Antibody Fv designs against the manganese transport regulator of Evtepia gabavorous

The target was the manganese transport regulator from Evtepia gabavorous: MKCTVSQENYLKAIYLLQIQKESVRAVDVSNYMALSKPSVSNALKKLRTERLLTVDKEKNLILTDEGLQAAREIFSRHSFFERLLIDAGVDEGQAHEDACSLEHAISRQSFAVLKDRLEGLAAQKAAD

The starting Fv, numbered sequentially along its heavy (H:) and light (L:) chains, was: VH: QVQLQESGPGLVKPSETLSLTCTVSGFSIKHKEWHWVRQAPGKGLEWLGVIRGSAYAKYNTPFTSRLTISVDTSKNQFSLKLSSVTAADTAVYYCARLDYSGDIHWGQGTLVTVSS VL: EIVLTQSPDFQSVTPKEKVTITCRASQSVDDFLHWYQQKPDQSPKLLIKHAYVLESGIPSRFSGSGSGTDFTLTINSLEAEDAATYYCQQDYTSPWTFGQGTKLEIK

Modelled complex:
């Protein structure tokens, strides 16, 4: 299943909020993303329709297996790019911002190939 | 501190239903991930399923017709029911909590023997 | 389903030596590969999460490396208390799976 950039941003936000908080509701997403309540409501409804998200009786947001996998994949791409940029000498603040952009700009297939090539080069260099 | 304790019968007859309860203290079962994992004697670990929050459950493929994981939020417990058991279901059963940071808390485990 | 194959199944090792345990996944799990230690009659204990992140409270002689399909757990300067069975586990996709285990004994 291919998510839009907007869907990826919402899934990542829910995932990151769930690390920080015991429970996450739509208002938490609205505050975190600085988006209007109607916009957030519409986006969350679409995520539910696509079976990436479910909601309990108390309106807590719960990622499905598919939603959680998507969120963790986008966060993994973010972490890889952020580390790569910091290791290259980019300021941490700038590296974070650039990683946020790069994580959406690359396909899953291209990321896998690129990551494998870069890790291979790093391994050759460490071997002397 | 989050504590998990498995409880249930240690002996179950073949063809009956294995029923276990995990009692959680120090944290609400409405949040994070709650897992069941088992280990047959002398064997490796086998994931059975998860309930995420109190609303989303997923089961390992071989168990989808026999396994139910459910929650009782009023007692802060989650449960496992495995129907039509055989001797192959003899194992130590663990409940576990996984938070989204990747940290995991295990129960002590309880041995369930399936025998006549 | 992603199959995890560990090597070796069993190893007897002298204290203070370096130990390497490998885990191979049947398809890429990115870095969603974790390492557990289990001693007899105990629950599994998380050592390394996300291929290389050392869990809080775990001694620094433990380290992990790898990505994709090939992963390694390393114990530098083995201690007697490290005698246990070690499992790799993936949670990249459902169902979550474990390796068959590596039993480590001290001479």
């Amino acid at each position: 299943m291919k998510c839009t950039v907007s869907q990826e941003n919402y899934l990542k936000a829910i995932y990151l909020l769930q690390i920080q908080k015991e429970s996450v509701r739509a208002v938490d997403v609205s505050n975190y993303m600085a988006l209007s309540k109607p916009s957030v409501s519409n986006a969350l409804k679409k995520l539910r329709t696509e079976r990436l998200l479910t909601v309990d009786k108390e309106k807590n947001l719960i990622l499905t297996d598919e939603g959680l996998q998507a969120a963790r994949e986008i966060f993994s791409r973010h972490s890889f790019f952020e580390r790569l940029l910091i290791d290259a000498g980019v300021d941490e603040g700038q590296a974070h911002e650039d990683a946020c952009s790069l994580e959406h700009a690359i396909s899953r297939q291209s990321f896998a190939v690129l990551k494998d090539r870069l890790e291979g080069l790093a391994a050759q260099k460490a071997a002397d | 501190q989050v504590q998990l304790q498995e409880s249930g019968p240690g002996l179950v007859k073949p063809s009956e239903t294995l029923s276990l309860t995990c009692t959680v203290s120090g944290f609400s079962i409405k949040h994070k991930e709650w897992h069941w994992v088992r280990q047959a004697p002398g064997k490796g670990l086998e994931w059975l399923g998860v309930i995420r929050g109190s609303a989303y459950a997923k089961y390992n493929t071989p168990f989808t017709s026999r396994l139910t994981i459910s929650v009782d939020t009023s007692k802060n417990q989650f449960s496992l029911k495995l129907s039509s058991v055989t001797a192959a279901d003899t194992a130590v059963y663990y409940c576990a909590r996984l938070d989204y940071s990747g940290d995991i808390h295990w129960g002590q485990g309880t041995l369930v023997t399936v025998s006549s | 389903e992603i199959v995890l194959t560990q090597s070796p199944d069993f190893q007897s090792v002298t204290p203070k030596e370096k130990v390497t345990i490998t885990c191979r996944a049947s398809q890429s799990v990115d870095d969603f590969l974790h390492w557990y230690q289990q001693k007899p009659d105990q629950s599994p204990k998380l050592l390394i999460k996300h291929a290389y992140v050392l869990e809080s409270g775990i001694p620094s002689r433990f380290s992990g490396s790898g990505s994709g399909t090939d992963f390694t757990l390393t114990i530098n300067s083995l201690e007697a208390e490290d005698a246990a069975t070690y499992y790799c586990q993936q949670d990249y996709t459902s169902p979550w799976t474990f390796g068959q285990g590596t039993k480590l004994e001290i001479k």

All structures and binding effects described here were computed predictions, not measurements.

In the H:H31S design, the predicted interaction with the target was strengthened. H:His31, in CDR-H1, had rested against target Glu22 and Ser23 and hydrogen bonded to the Glu22 backbone. Serine kept that backbone bond and added a hydrogen bond to the glutamate side chain, although the contact with Ser23 went and H:Phe27 no longer lay against Glu22. A small hydroxyl donor probably suited this acidic loop better than the imidazole ring. The design became the current lead.

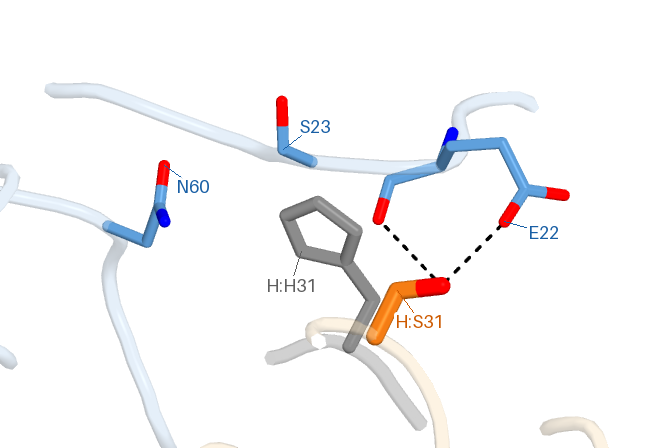
H:H31S beside target Glu22, Ser23 and Asn60, with the old side chain in gray, the new one in orange and target residues in blue. These views use one predicted model apiece and draw its polar contacts as dashes; some don't hold up in repeat predictions, and the text doesn't count them.

When H:R52H and H:Y100D were introduced into the current lead, predicted binding declined sharply. H:Arg52 in CDR-H2 had formed a salt bridge with target Asp65. H:Tyr100 in CDR-H3 had lain across target Tyr15, Gln18, Ile19 and Leu68, with its backbone hydrogen bonded to Tyr15. The variant could not be placed reliably on the target, so its contacts were unknown. Histidine is shorter than arginine and mostly neutral, and aspartate is a poor match for a largely nonpolar patch, so either change could have done the damage. Neither was kept.

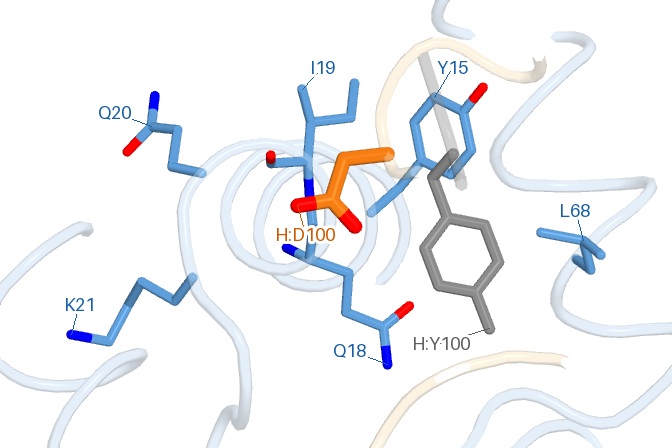
H:Y100D laid onto the earlier design's pose, near target Tyr15, Gln18, Ile19 and Leu68.

Combining H:E33Y with H:R52Q was computed to be strongly unfavorable. H:Glu33 in CDR-H1 had only grazed target Leu68, while H:Arg52 had paired with target Asp65. No dependable model of the new complex emerged. Glutamine lacks the charge for a salt bridge, and tyrosine might have crowded its neighbors, but this design could not separate the effects. Both changes were dropped.

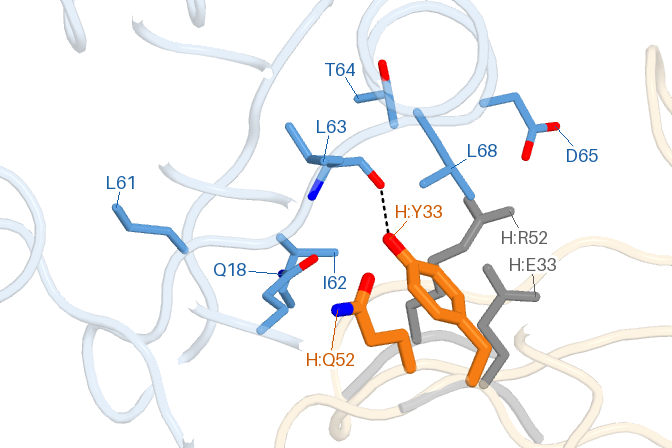
H:R52Q and H:E33Y near target Gln18, Ile62, Asp65 and Leu68.

In the design carrying H:E33I alone, the modelled interaction was greatly weakened. The glutamate's marginal contact with target Leu68 gave way to no consistent contact, and the antibody shifted on the target. H:Lys30 lost its salt bridge to target Glu58, and H:Ser31 and H:Lys32 lost their hydrogen bonds to the target backbone at Glu22 and Gln18. New packing appeared, H:Tyr56 on target Ile62 and H:Tyr100 on target Leu16, but L:Asp30 came close to the like charge of target Glu73. H:Glu33 may therefore have helped position CDR-H1, despite touching so little itself. The current lead stayed as it was.

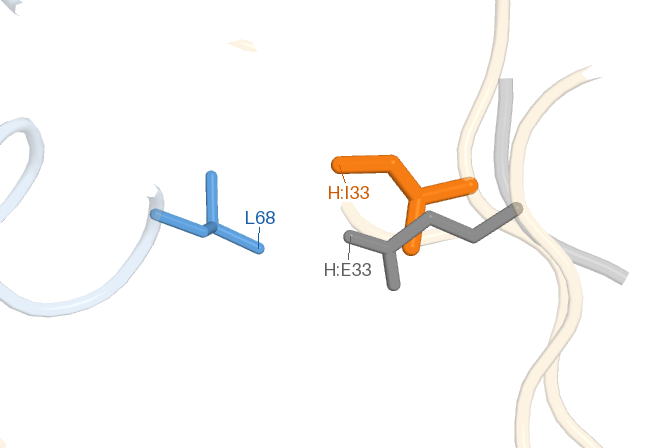
H:E33I next to target Leu68.

With L:F32I and L:D91S added to the current lead, predicted binding fell steeply. Both original residues had engaged target Arg72: L:Phe32 in CDR-L1 lay against it, and L:Asp91 in CDR-L3 held it through a salt bridge and a hydrogen bond from the antibody backbone. The variant had no trustworthy placement. An aromatic face and a carboxylate are both good partners for arginine, and removing them together plausibly undid this anchor. The pair was discarded.

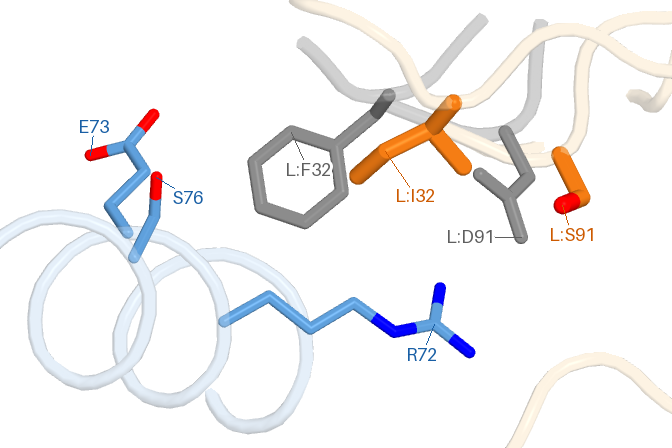
L:F32I and L:D91S with target Arg72, Glu73 and Ser76.

L:D91S on its own was unfavorable in the prediction. Serine retained the backbone hydrogen bond to target Arg72 but could not form the salt bridge, and elsewhere H:Tyr56 lost contact with target Thr54. The negative charge thus appeared useful in its own right. Because the decline was smaller than with both light chain changes, losing the L:Phe32 ring had probably added to the earlier damage. L:Asp91 was retained.

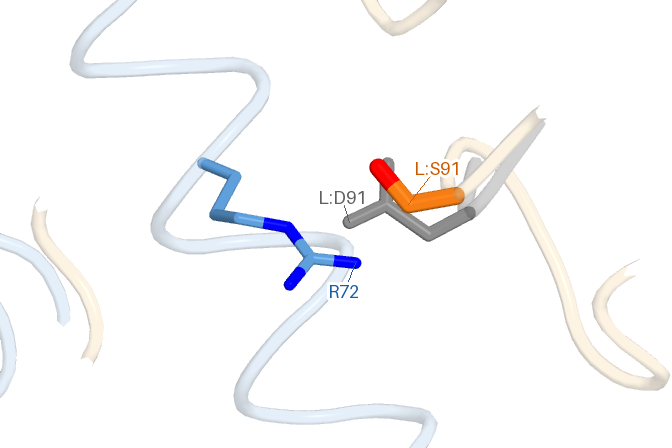
L:D91S beside target Arg72.

In the design with H:G53L and H:A55H, the predicted interaction was much weaker. These small CDR-H2 residues had sat by the target's strands, with H:Gly53 just brushing Ile62 and H:Ala55 resting on Asp56. The new complex was too uncertain to read contacts from. Larger side chains may not have fitted, or the loop may have needed the backbone freedom of glycine. Neither change was carried forward.

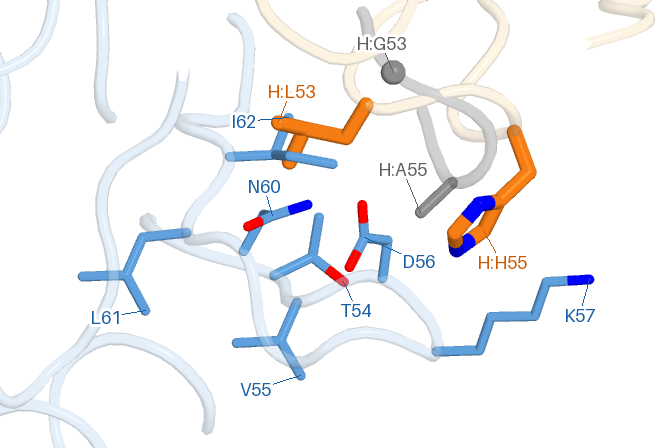
H:G53L and H:A55H laid onto the earlier design's pose, near target Thr54, Asp56, Lys57 and Ile62.

When H:K32Q was made in the current lead, computed binding dropped markedly. The CDR-H1 lysine had donated a hydrogen bond to the backbone of target Gln18, whereas glutamine only skimmed Gln18 and Ile19. H:Ser31 switched from the target backbone at Glu22 to that at Gln18, H:Lys30 lost its salt bridge to target Glu58, and H:Ala55 left target Asp56. New contacts from H:Tyr56 to target Ile62 and from L:Asp31 to target Ser76 did not compensate. The reach and positive charge of lysine probably suited the carbonyls at the end of this target helix, and it was kept.

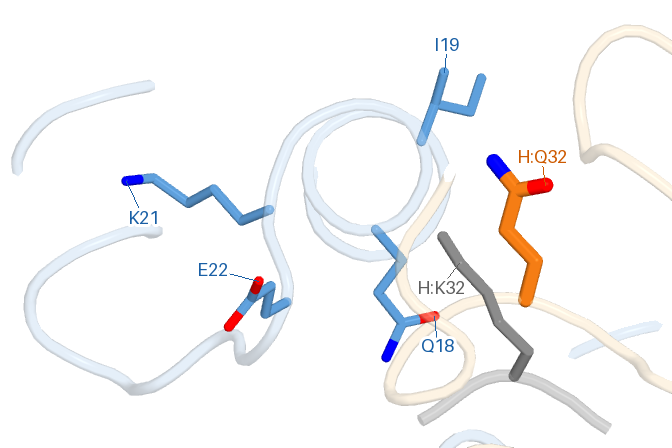
H:K32Q among target Gln18, Ile19, Lys21 and Glu22.

L:T93S had no appreciable effect on predicted binding. Threonine and serine alike made only glancing contact with target Gln69 from this CDR-L3 position, suggesting that the threonine methyl group contributed little. The backbone of neighboring L:Tyr92 gained a hydrogen bond to Gln69, without a clear benefit. The change was not adopted.

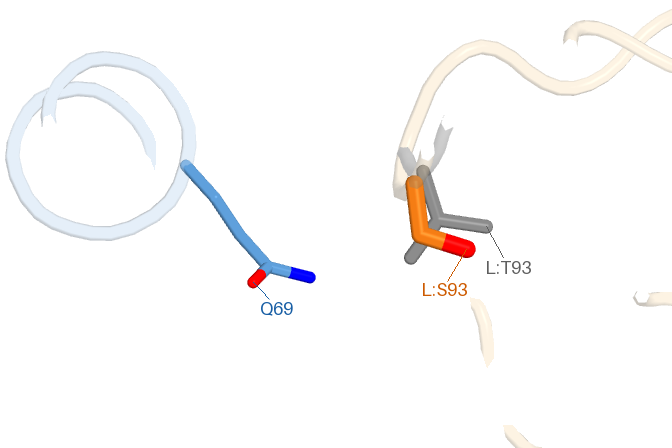
L:T93S next to target Gln69.

In the H:Y56K design, the modelled interaction was severely weakened. H:Tyr56 in CDR-H2 had covered target Thr54, Thr64 and Asp65 and hydrogen bonded to the Asp65 backbone. With lysine there, no reliable binding arrangement was found. Although a positive charge might seem a natural partner for Asp65, the position apparently depended on the broad ring and hydrogen bonding of tyrosine, which stayed in the current lead.

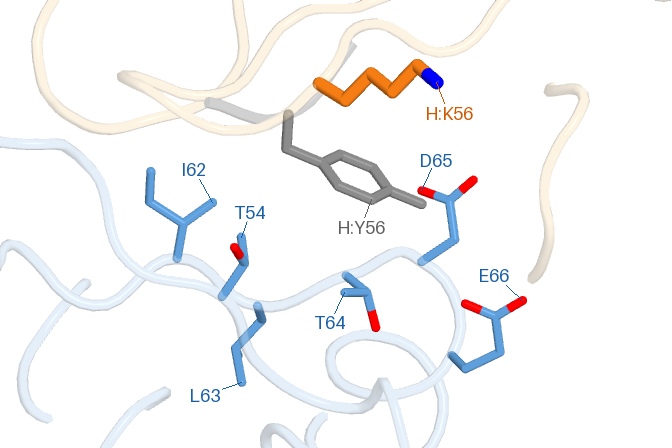
H:Y56K laid onto the earlier design's pose, near target Thr54, Thr64 and Asp65.

When H:K58S was introduced, predicted binding improved. H:Lys58 in CDR-H2 had formed a salt bridge with target Asp65 in the starting design, but in the current lead it merely leaned against that residue. Serine made a hydrogen bond to Asp65, and L:Ser94 gained packing against it as well. With H:Arg52 already supplying a countercharge, a compact donor may have fitted better than another long, basic side chain. This design, carrying H:H31S and H:K58S, became the current lead.

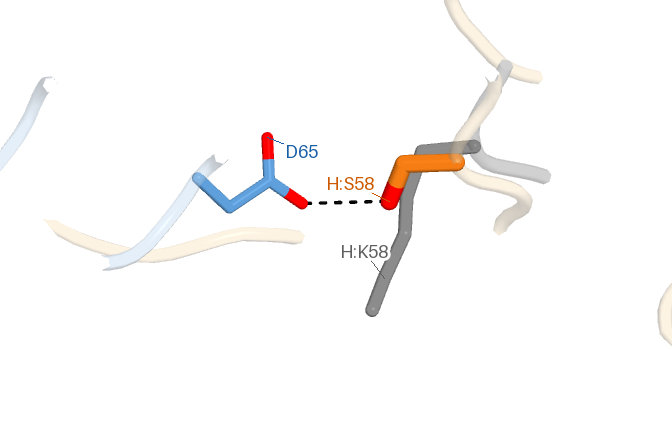
H:K58S beside target Asp65.

H:R52Q by itself was predicted to be highly unfavorable. It removed the charge that had paired with target Asp65, and the antibody could no longer be positioned with confidence. Here the loss of arginine was isolated, and it was enough to reproduce the outcome of both earlier designs that had replaced it. A neutral polar side chain seemed unable to stand in for the salt bridge, so H:Arg52 remained.

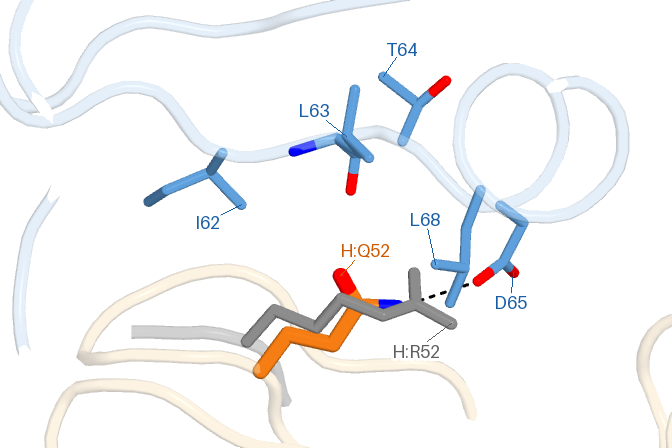
H:R52Q with target Ile62, Leu63, Thr64, Asp65 and Leu68.

In the design combining L:D31E and L:Y92F, the computed interaction was strengthened. In CDR-L1, glutamate kept the hydrogen bond that L:Asp31 had made to target Ser76 but lost the salt bridge to target Lys115. In CDR-L3, L:Tyr92 had touched and hydrogen bonded to target Glu73; phenylalanine gave up the bond and settled more broadly against target Gln69, Arg72, Glu73 and Arg108. Nearby, L:Thr93 gained a hydrogen bond to Gln69, and L:Asp30 replaced L:Phe32 in packing against Ser76. Across the interface, H:Lys32 gained contact with target Glu22, while H:Tyr100 lost its hold on target Tyr15. Wider burial of the ring among long target side chains could explain the gain, but neither change was tested alone. Both entered the current lead.

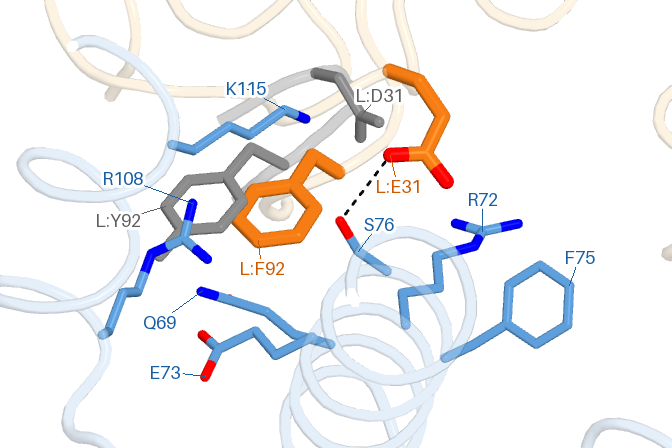
L:Y92F and L:D31E with target Gln69, Arg72, Glu73, Ser76, Arg108 and Lys115.

When H:D103I was added to the current lead, predicted binding held steady. Neither aspartate nor isoleucine made a lasting target contact from this CDR-H3 position, which probably explained why so large a chemical difference was tolerated. H:Lys30 picked up packing against target Glu58, to no evident advantage. The change was left out.

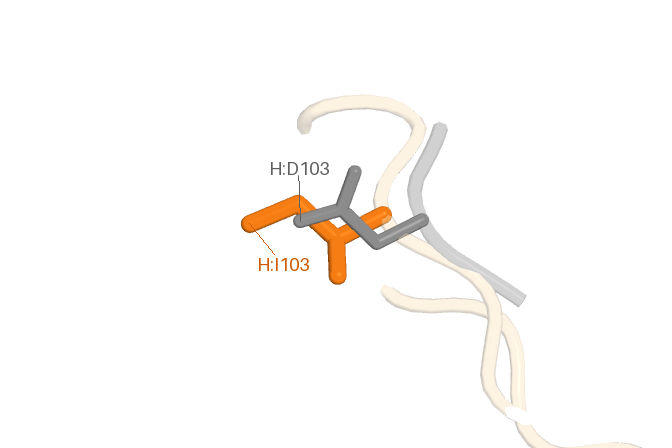
H:D103I, with no target residue close enough to be drawn.

H:A55E together with H:L98S was essentially neutral in the prediction. Glutamate kept the alanine's contact with target Asp56 and added a hydrogen bond to the backbone of target Lys57. Neither H:Leu98 nor its replacement in CDR-H3 touched the target consistently. Elsewhere, H:Arg97 gained a salt bridge to target Glu22, H:Lys32 bonded to the backbone of target Ile19, and H:Tyr100 recovered its backbone bond to target Tyr15. These gains may have been offset by lost packing, of H:Lys32 on Glu22 and H:Tyr100 on Ile19. The current lead was unchanged.

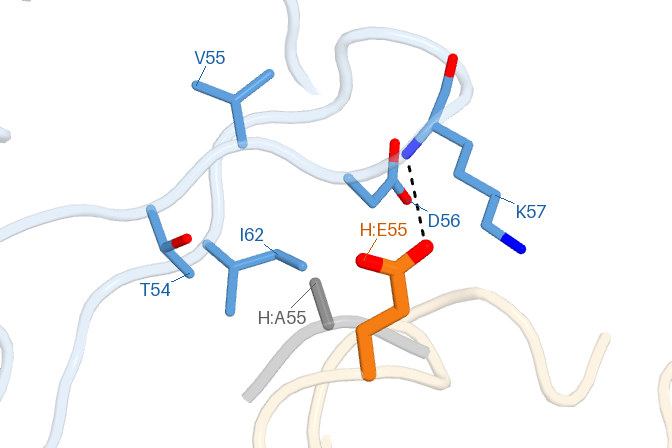
H:A55E from the paired design, near target Thr54, Asp56, Lys57 and Ile62.

In the design with H:A55E alone, the predicted interaction was preserved at about the same level. Glutamate again lay against target Asp56 and reached the Lys57 backbone. The cost of placing a carboxylate near an aspartate may have cancelled the value of that bond. Since this position accepted a longer side chain, H:G53L became the likelier cause of the earlier loss with H:A55H, although histidine was never tested separately. Alanine was kept.

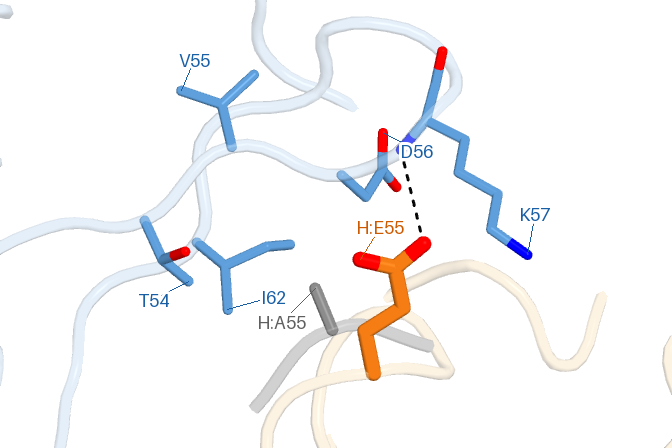
H:A55E alone, near target Thr54, Val55, Asp56, Lys57 and Ile62.

With H:S101D introduced into the current lead, modelled binding stayed about the same. Serine and aspartate both lay at the fringe of target Ile19, so this CDR-H3 side chain seemed too peripheral for the added charge to matter. The change was not taken up.

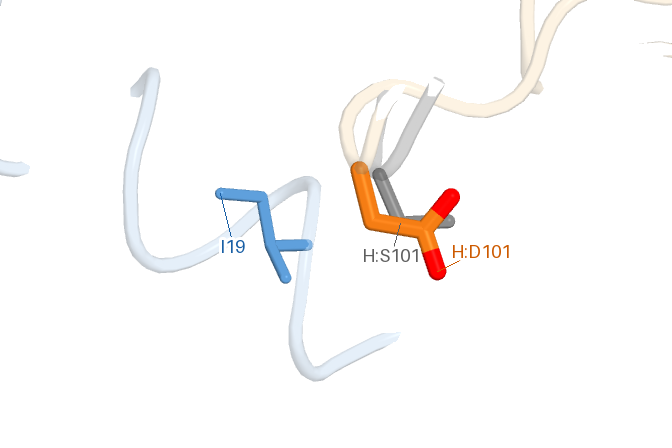
H:S101D next to target Ile19.

The best design overall carried H:H31S, H:K58S, L:D31E and L:Y92F. It was predicted to bind far better than the starting antibody, and its interface was modelled with confidence.

Its sequence was: VH: QVQLQESGPGLVKPSETLSLTCTVSGFSIKSKEWHWVRQAPGKGLEWLGVIRGSAYASYNTPFTSRLTISVDTSKNQFSLKLSSVTAADTAVYYCARLDYSGDIHWGQGTLVTVSS VL: EIVLTQSPDFQSVTPKEKVTITCRASQSVDEFLHWYQQKPDQSPKLLIKHAYVLESGIPSRFSGSGSGTDFTLTINSLEAEDAATYYCQQDFTSPWTFGQGTKLEIK

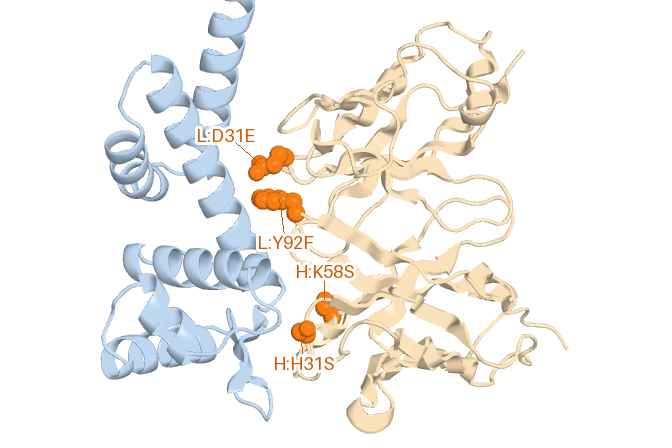
The whole final complex, with the target in pale blue, the antibody in pale orange and the side chains that differ from the start as orange spheres.

Taken together, the predictions favored a binder that met target Asp65 and Arg72 each with an opposite charge and an aromatic ring. At Asp65, this meant a long, positive side chain in H:Arg52 and the ring of H:Tyr56, supported by small hydroxyl donors at H:Ser58 and L:Ser94. At Arg72, it meant the carboxylate of L:Asp91 and probably the ring of L:Phe32. Along the same target helix, a broadly packed L:Phe92 and a hydrogen bonding L:Glu31 were favored as a pair. Around target Gln18 to Glu22, the models preferred a small donor at H:Ser31 and a long, basic one at H:Lys32, with H:Glu33 preserved beside them. H:Tyr100 covered target Gln18, Ile19 and Leu68, although its contribution was never isolated.

The predictions argued against neutralizing H:Arg52, H:Lys32 or L:Asp91, exchanging the H:Tyr56 ring for lysine, placing a hydrophobic residue at H:Glu33, or enlarging H:Gly53 and H:Ala55 together. The changes tried at L:Thr93, H:Ser101 and H:Asp103, and glutamate at H:Ala55 with or without H:L98S, were tolerated but brought no predicted gain.